This site on bacteriohemerythrin poses a mixed chemical problem. Its helices and loops set exposed leucines beside glycines, which leave the backbone open, and charged side chains of both signs. An 80-residue helical minibinder must accommodate them all. The structures and binding effects described here are computed predictions, and none has been measured.

Target: MAFSFTKDLETGNVQIDAEHKQLIAAVNALLEACQQGKGRAQLESAINFLADYTKTHFAHEERLQQSCRYPQYEAHKKWHTDFIAQIQQLRDKFLAQGATLLLVGEVNGKTSLLISHIKSADLALAKYLREHEAK

Starting binder: SNLEALMMMIVFRQIQAEFGENDREAERYLRRFMRAFERGDRKEMEKIFKGIIDHLKDKKGISDRELRELREAERYFFRQ

Modelled complex:
Amino acid sequence: MAFSFTKDLETGNVQIDAEHKQLIAAVNALLEACQQGKGRAQLESAINFLADYTKTHFAHEERLQQSCRYPQYEAHKKWHTDFIAQIQQLRDKFLAQGATLLLVGEVNGKTSLLISHIKSADLALAKYLREHEAK
Amino acid sequence: SNLEALMMMIVFRQIQAEFGENDREAERYLRRFMRAFERGDRKEMEKIFKGIIDHLKDKKGISDRELRELREAERYFFRQ
């Protein structure tokens, strides 16, 4: 199974759309490794990617939300904060236990949750921004 | 949930790839599992997952570490 960058992930913002492509490419690389039985070997890099990606992407999204006084800013910021904490928990598990079978599953689960969030939350923000342009 | 199904599928494929090398029965379990996954048949997925774990636990040459990981996966998805 593979995710593809599709029109339903496009927001129209050049930087955000590039970040979405980056995420899809990284998630597909992890999924392919898991399908070949090499998921353990990719686990540290996947966790580090998620940590770096969410730090950058969430900060960019939150700046956009603040700039337009997006009504759901506080709810999205809380979700972002909680998700980053969950990624740190995966990193802590990796450091304590190494690349276990369950950790491979958990990291893939988090990538799926992240894609779902981006698909719904970032597109909702893009729609809000379009509706609040000079009319 | 779709998240639990995805996690089970990922762990299943990892188990088959690592422990099922040159194991025709493990290959049959994988094919059946992927069909159940595509149908969204969670009950059948769970049955097949437990089946491959039970099959692999009895394989000659399984290490103590490998056995512990299979039992951990079983406990996670089935609360044993």
């Amino acid at each position: 199974m593979a995710f593809s960058f599709t029109k339903d992930l496009e927001t129209g913002n050049v930087q955000i759309d590039a970040e979405h492509k980056q995420l899809i490419a990284a998630v597909n690389a992890l999924l392919e490794a898991c399908q070949q039985g090499k998921g353990r070997a990719q686990l540290e890099s996947a966790i580090n990617f998620l940590a770096d990606y969410t730090k950058t992407h969430f900060a960019h999204e939150e700046r956009l939300q603040q700039s337009c006084r997006y009504p759901q800013y506080e709810a999205h910021k809380k979700w972002h904060t909680d998700f980053i904490a969950q990624i740190q928990q995966l990193r802590d598990k990796f450091l304590a236990q190494g690349a276990t079978l369950l950790l491979v599953g958990e990291v893939n689960g988090k990538t799926s949750l992240l894609i779902s969030h981006i698909k719904s939350a970032d597109l909702a923000l893009a729609k809000y921004l379009r509706e609040h342009e000079a009319k | 949930s779709n998240l639990e199904a995805l996690m089970m599928m990922i762990v299943f494929r990892q188990i088959q790839a690592e422990f099922g090398e040159n194991d025709r029965e493990a290959e049959r379990y994988l094919r059946r599992f992927m069909r159940a996954f595509e149908r969204g048949d969670r009950k059948e997925m769970e049955k097949i997952f437990k089946g491959i774990i039970d099959h692999l636990k009895d394989k000659k040459g399984i290490s103590d570490r490998e056995l512990r990981e299979l039992r951990e996966a079983e406990r996670y998805f089935f609360r044993q």

Each mutant is compared with the working design, the best so far. Mutated residues always belong to the binder, and the residues they touch belong to the target.

## Mutant 1

Leu3, in the binder's first helix, rests on Gly109 and Leu113. Does L3R improve binding?

Prediction: No, it is a large regression. Arg3 keeps only the Gly109 contact, and its positive charge may be unwelcome near the target's Lys110.

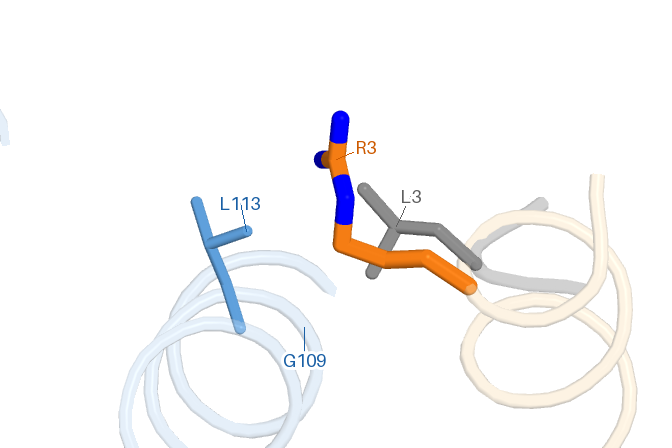
L3R beside Gly109 and Leu113, with the old side chain gray, the new one orange and target residues blue. These views use one predicted model apiece and draw its polar contacts as dashes; the description keeps to bonds found in a majority of the models.

## Mutant 2

Besides Leu3's contacts, Arg13 touches Gln35, and Ala73 in the fourth helix grazes Leu102. Does L3I/R13G/A73N sacrifice binding strength?

Prediction: Yes, a great deal. No reliable complex emerges. Glycine may loosen the first helix and asparagine may suit Leu102 poorly, but the effects cannot be separated.

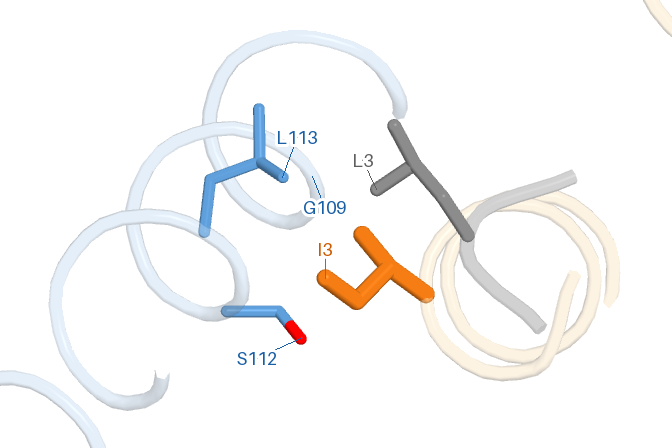
L3I laid onto the earlier pose, near Gly109, Ser112 and Leu113.

## Mutant 3

Met7, in the first helix, lies against Gly105 and Glu106. Does M7F leave the target more firmly bound?

Prediction: No, far less firmly. Phe7 touches the same residues, but binder Leu3 loses Gly109, and binder Glu69 loses its hydrogen bond to Leu101's backbone. The rigid ring may push the helices apart.

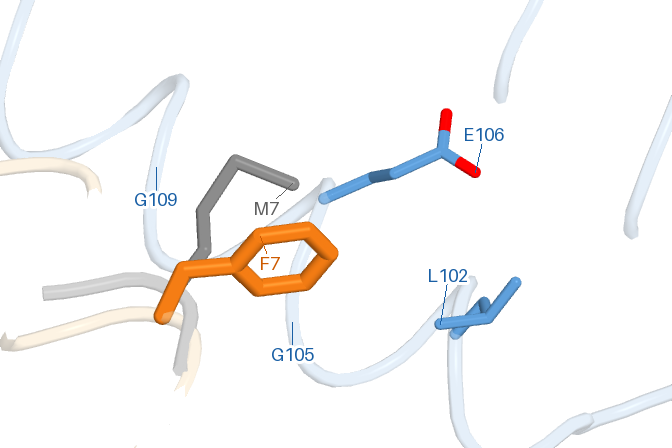
M7F among Leu102, Gly105, Glu106 and Gly109.

## Mutant 4

Val11 brushes Leu101 and Gly105, while Glu72 and Tyr76 lean on Leu102. Does V11R/E72F/Y76F disrupt association?

Prediction: Yes, severely. The mutant cannot be placed with confidence. Arginine may be too large and charged for position 11, though either phenylalanine could contribute.

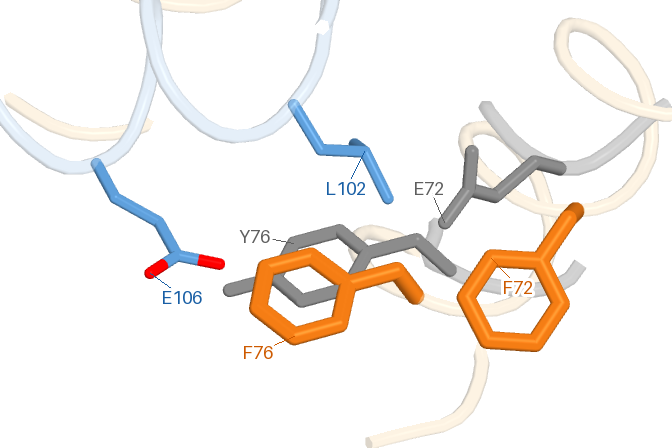
E72F and Y76F laid onto the earlier pose, near Leu102 and Glu106.

## Mutant 5

Ala73 only just reaches Leu102. Does A73V bring about stronger binding?

Prediction: Yes, stronger binding results. Val73 meets both Leu101 and Leu102, so its extra methyl groups probably fill a nonpolar gap. This mutant becomes the working design.

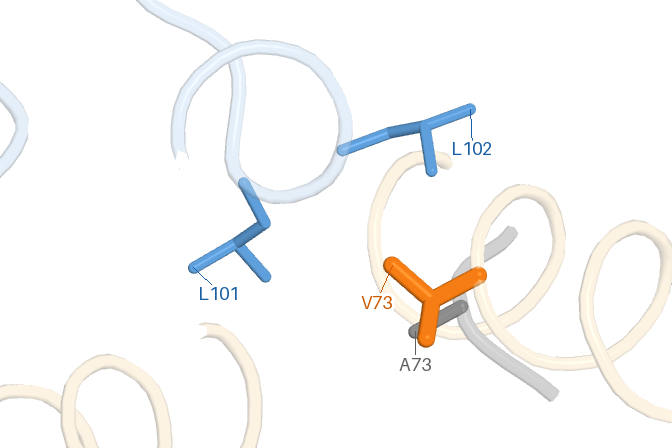
A73V beside Leu101 and Leu102.

## Mutant 6

Leu3 now touches Gly109, and Ile10 touches Cys34 and Asn108. Gln14 rests on Gly37 and Leu101 and hydrogen-bonds to the backbone of Gly37 and Gly39. Does L3E/I10A/Q14E gain or lose affinity?

Prediction: It gains affinity. Glu3 adds a salt bridge to Lys110, and Ala10 retains only Asn108. Glu14 hydrogen-bonds to the backbone of Lys38, Gly39 and Arg40, as suits a carboxylate facing amide NH groups. Binder Leu6 also reaches Leu31, Asn108 and Ser112. No single mutation can be credited, and all three are carried forward.

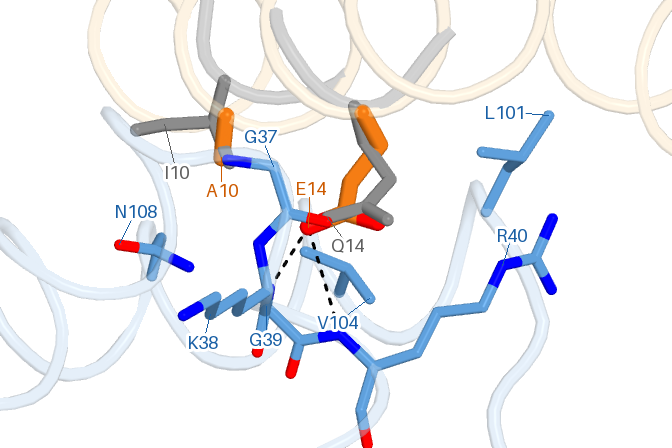
Q14E and I10A with Gly37, Lys38, Gly39, Arg40, Leu101, Val104 and Asn108.

## Mutant 7

In the fourth helix, Glu69 forms a salt bridge with Arg40, touches Thr100 and Leu101, and hydrogen-bonds to Leu101's backbone. Arg65 skims Gln97 and Thr100, and Leu70 skims Leu101. Is R65T/E69V/L70Y an improvement?

Prediction: No, a large regression, with no dependable binding mode. Valine cannot make Glu69's polar interactions, which is one plausible cause.

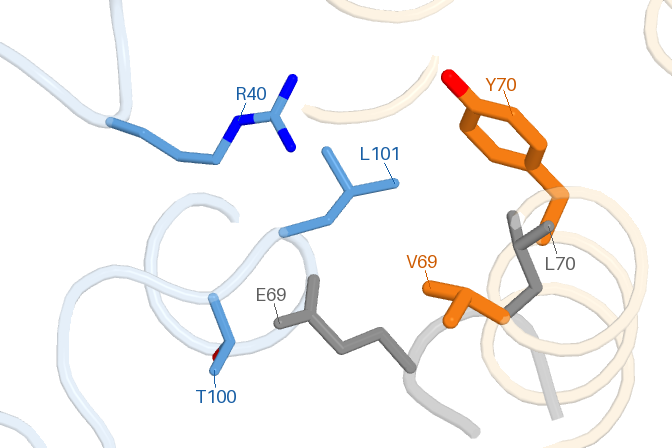
E69V and L70Y near Arg40, Thr100 and Leu101.

## Mutant 8

Glu14 holds the backbone from Lys38 to Arg40, while Arg65 and Leu70 make only glancing contacts. Does E14F/R65E/L70F sacrifice binding strength?

Prediction: Yes, heavily. The complex is left uncertain. A phenyl ring cannot replace Glu14's hydrogen bonds, although the other mutations may share the blame.

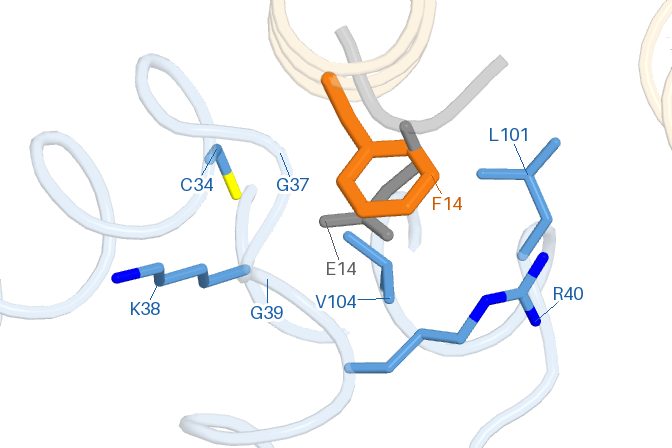
E14F near Cys34, Gly37 through Arg40, Leu101 and Val104.

## Mutant 9

Ala10 touches Asn108, Leu70 grazes Leu101, and Glu72 rests on Leu102. Is the target held more firmly with A10G/L70P/E72V?

Prediction: No, much less firmly. No convincing arrangement is found. Glycine and proline both tend to destabilize helices, so the binder's fold may suffer.

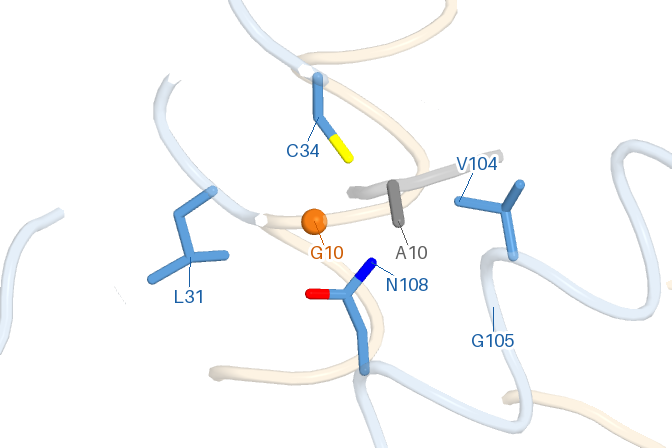
A10G near Leu31, Cys34, Val104, Gly105 and Asn108.

## Mutant 10

Met7 still covers Gly105 and Glu106. Does M7L disrupt association?

Prediction: Yes, association weakens. Leu7 keeps both partners, and binder Glu3 even gains packing against Lys110, so the contacts do not explain the loss. Considering Phe7 too, a slender, flexible chain may fit best over this glycine.

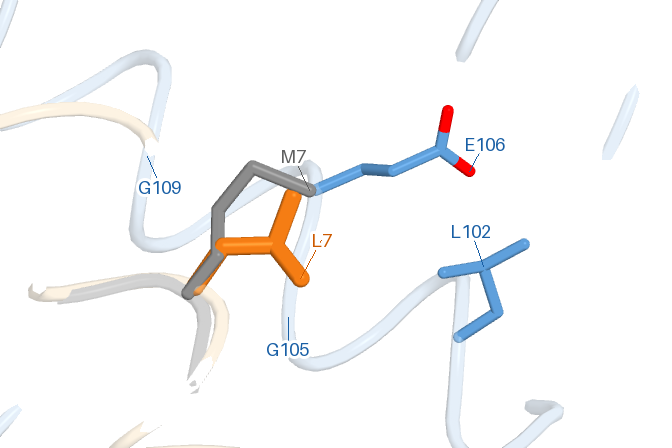
M7L among Leu102, Gly105, Glu106 and Gly109.

## Mutant 11

Leu6, in the first helix, touches Leu31, Asn108 and Ser112. Does L6Q bring about stronger binding?

Prediction: Yes, binding strengthens. Gln6 keeps only Ser112, while binder Glu14 loses packing on Gly39 and Val104, and binder Glu69 loses its backbone hydrogen bond. These changes do not account for the gain, though glutamine may suit the polar surroundings. L6Q joins the working design.

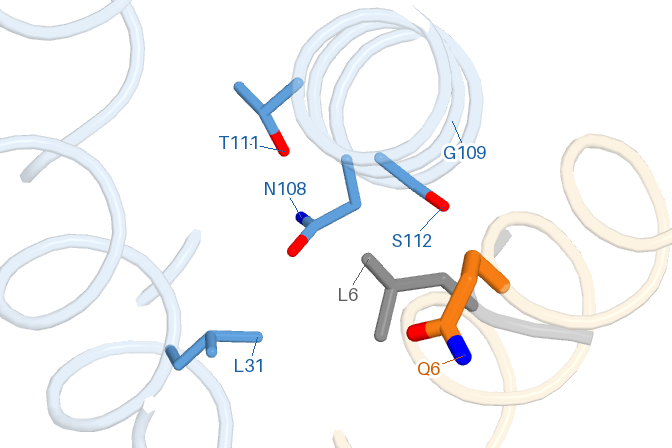
L6Q near Leu31, Asn108, Gly109, Thr111 and Ser112.

## Mutant 12

Glu14 hydrogen-bonds to Gly39's backbone, and Glu18 and Glu69 both form salt bridges with Arg40. Does E14R/E18R/E69K gain or lose affinity?

Prediction: It loses a great deal, and its placement is unreliable. Three acids around the target's Arg40 become bases, probably turning attraction into repulsion.

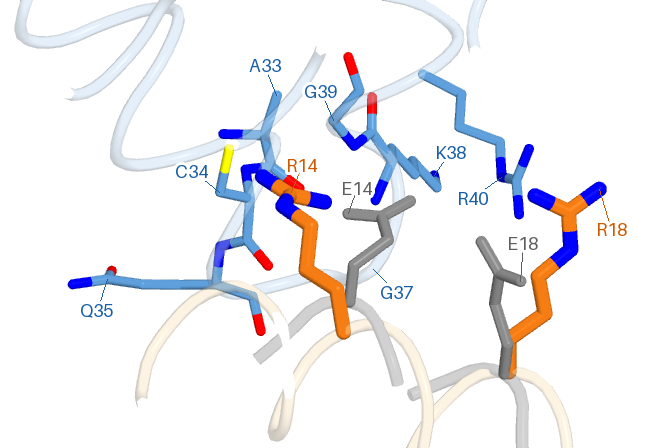
E14R and E18R laid onto the earlier pose, near Ala33, Cys34, Gln35 and Gly37 through Arg40.

## Mutant 13

Ala17 sits against Gly37, Glu69 pairs with Arg40, and Val73 touches Leu102. Does A17Y/E69Y/V73I improve binding?

Prediction: No, it regresses sharply, with no trustworthy complex. Tyr69 cannot form the salt bridge, and three larger side chains may crowd the interface.

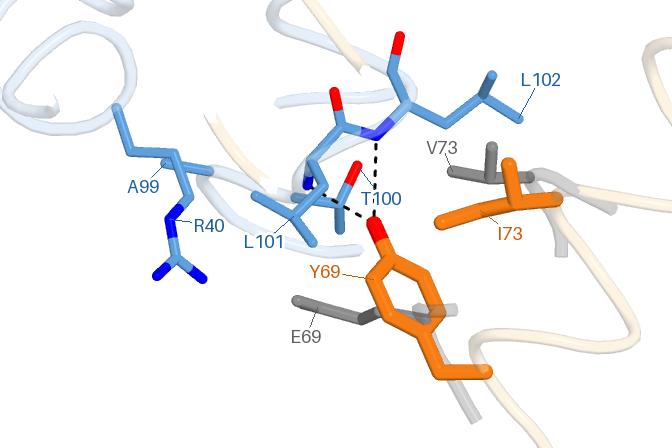
E69Y and V73I laid onto the earlier pose, near Arg40 and Ala99 through Leu102.

## Mutant 14

Glu3 touches Gly109 and pairs with Lys110, Ala10 meets Asn108, and Leu70 now rests on Leu101. Does E3W/A10T/L70E sacrifice binding strength?

Prediction: Yes, greatly. The binding geometry is unresolved. Removing the charge that faces Lys110 and putting one against nonpolar Leu101 could each be costly.

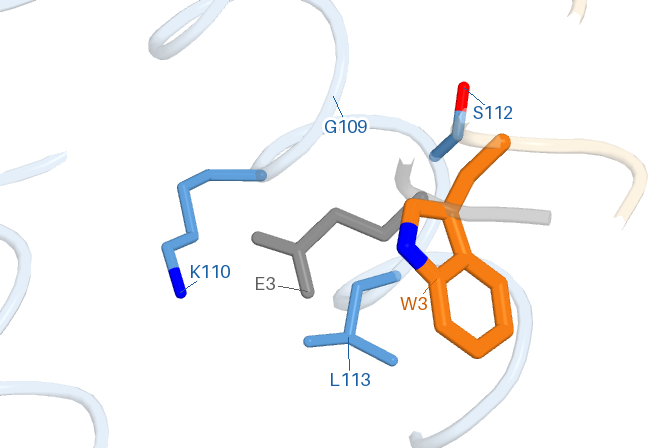
E3W near Gly109, Lys110, Ser112 and Leu113.

## Mutant 15

Glu14 lies against Gly37 and Leu101 and hydrogen-bonds to Gly39's backbone. Does E14R alone leave the target more firmly bound?

Prediction: No, far less firmly. Arg14 keeps the packing and bonds to Gly37's backbone instead, and binder Glu69 regains its bond to Leu101. However, the new positive charge sits close to the target's Arg40, making repulsion the likely cause.

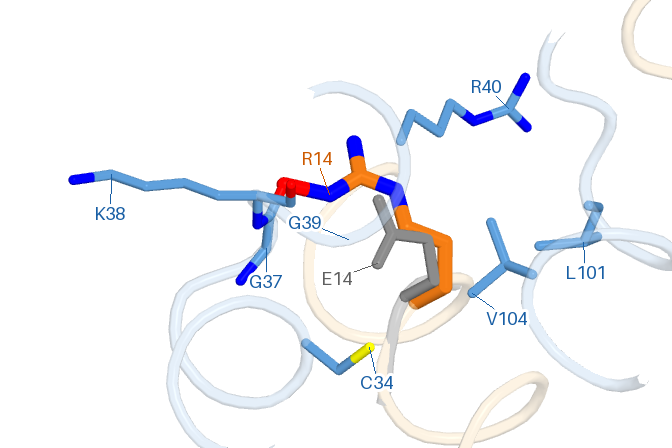
E14R near Cys34, Gly37 through Arg40, Leu101 and Val104.

## Mutant 16

Tyr76, near the end of the fourth helix, leans on Leu102. Does Y76W disrupt association?

Prediction: Yes, association is weaker. Trp76 still touches Leu102, and binder Glu69 recovers its bond to Leu101's backbone, so the contacts leave the loss unexplained. The larger ring finds no additional partner.

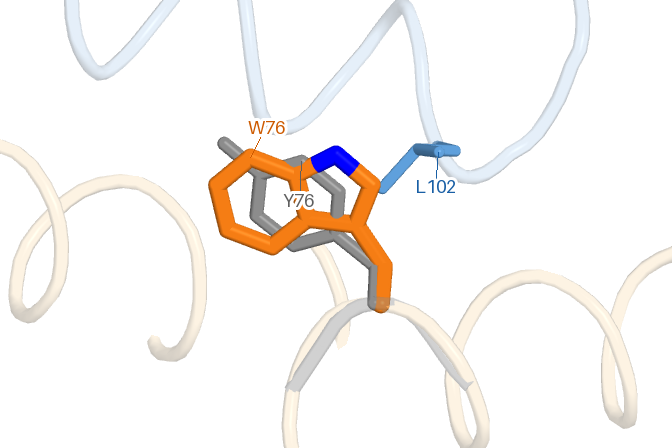
Y76W beside Leu102.

## What the target wants

The best design is mutant 11, which carries L3E/L6Q/I10A/Q14E/A73V. It is predicted to bind far better than the starting binder, with a confidently modelled interface.

Final binder: SNEEAQMMMAVFREIQAEFGENDREAERYLRRFMRAFERGDRKEMEKIFKGIIDHLKDKKGISDRELRELREVERYFFRQ

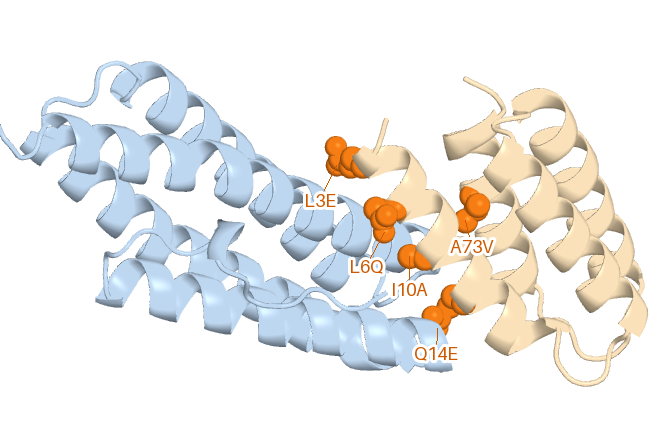
The final complex, with the target pale blue, the binder pale orange and side chains that differ from the start as orange spheres.

The predictions favor a nonpolar grip on the target's Leu101 and Leu102, made by binder Ile15, Leu70, Val73 and Tyr76. Single mutations support valine over alanine at 73 and tyrosine over tryptophan at 76. Along the first helix, they favor flexible Met7 over Gly105 and polar Gln6 beside Ser112.

The favored design also places acids opposite the target's bases: Glu18 and Glu69 pair with Arg40, Glu14 meets the nearby backbone, and Glu3 pairs with Lys110. Glu3, Glu14 and the small Ala10 arrived together, so their separate benefits remain uncertain.

The predictions most clearly disfavor arginine at binder positions 3 and 14, and phenylalanine or, less severely, leucine at 7. Combined mutants also caution against replacing Glu69 or putting glycine or proline in the contacting helices.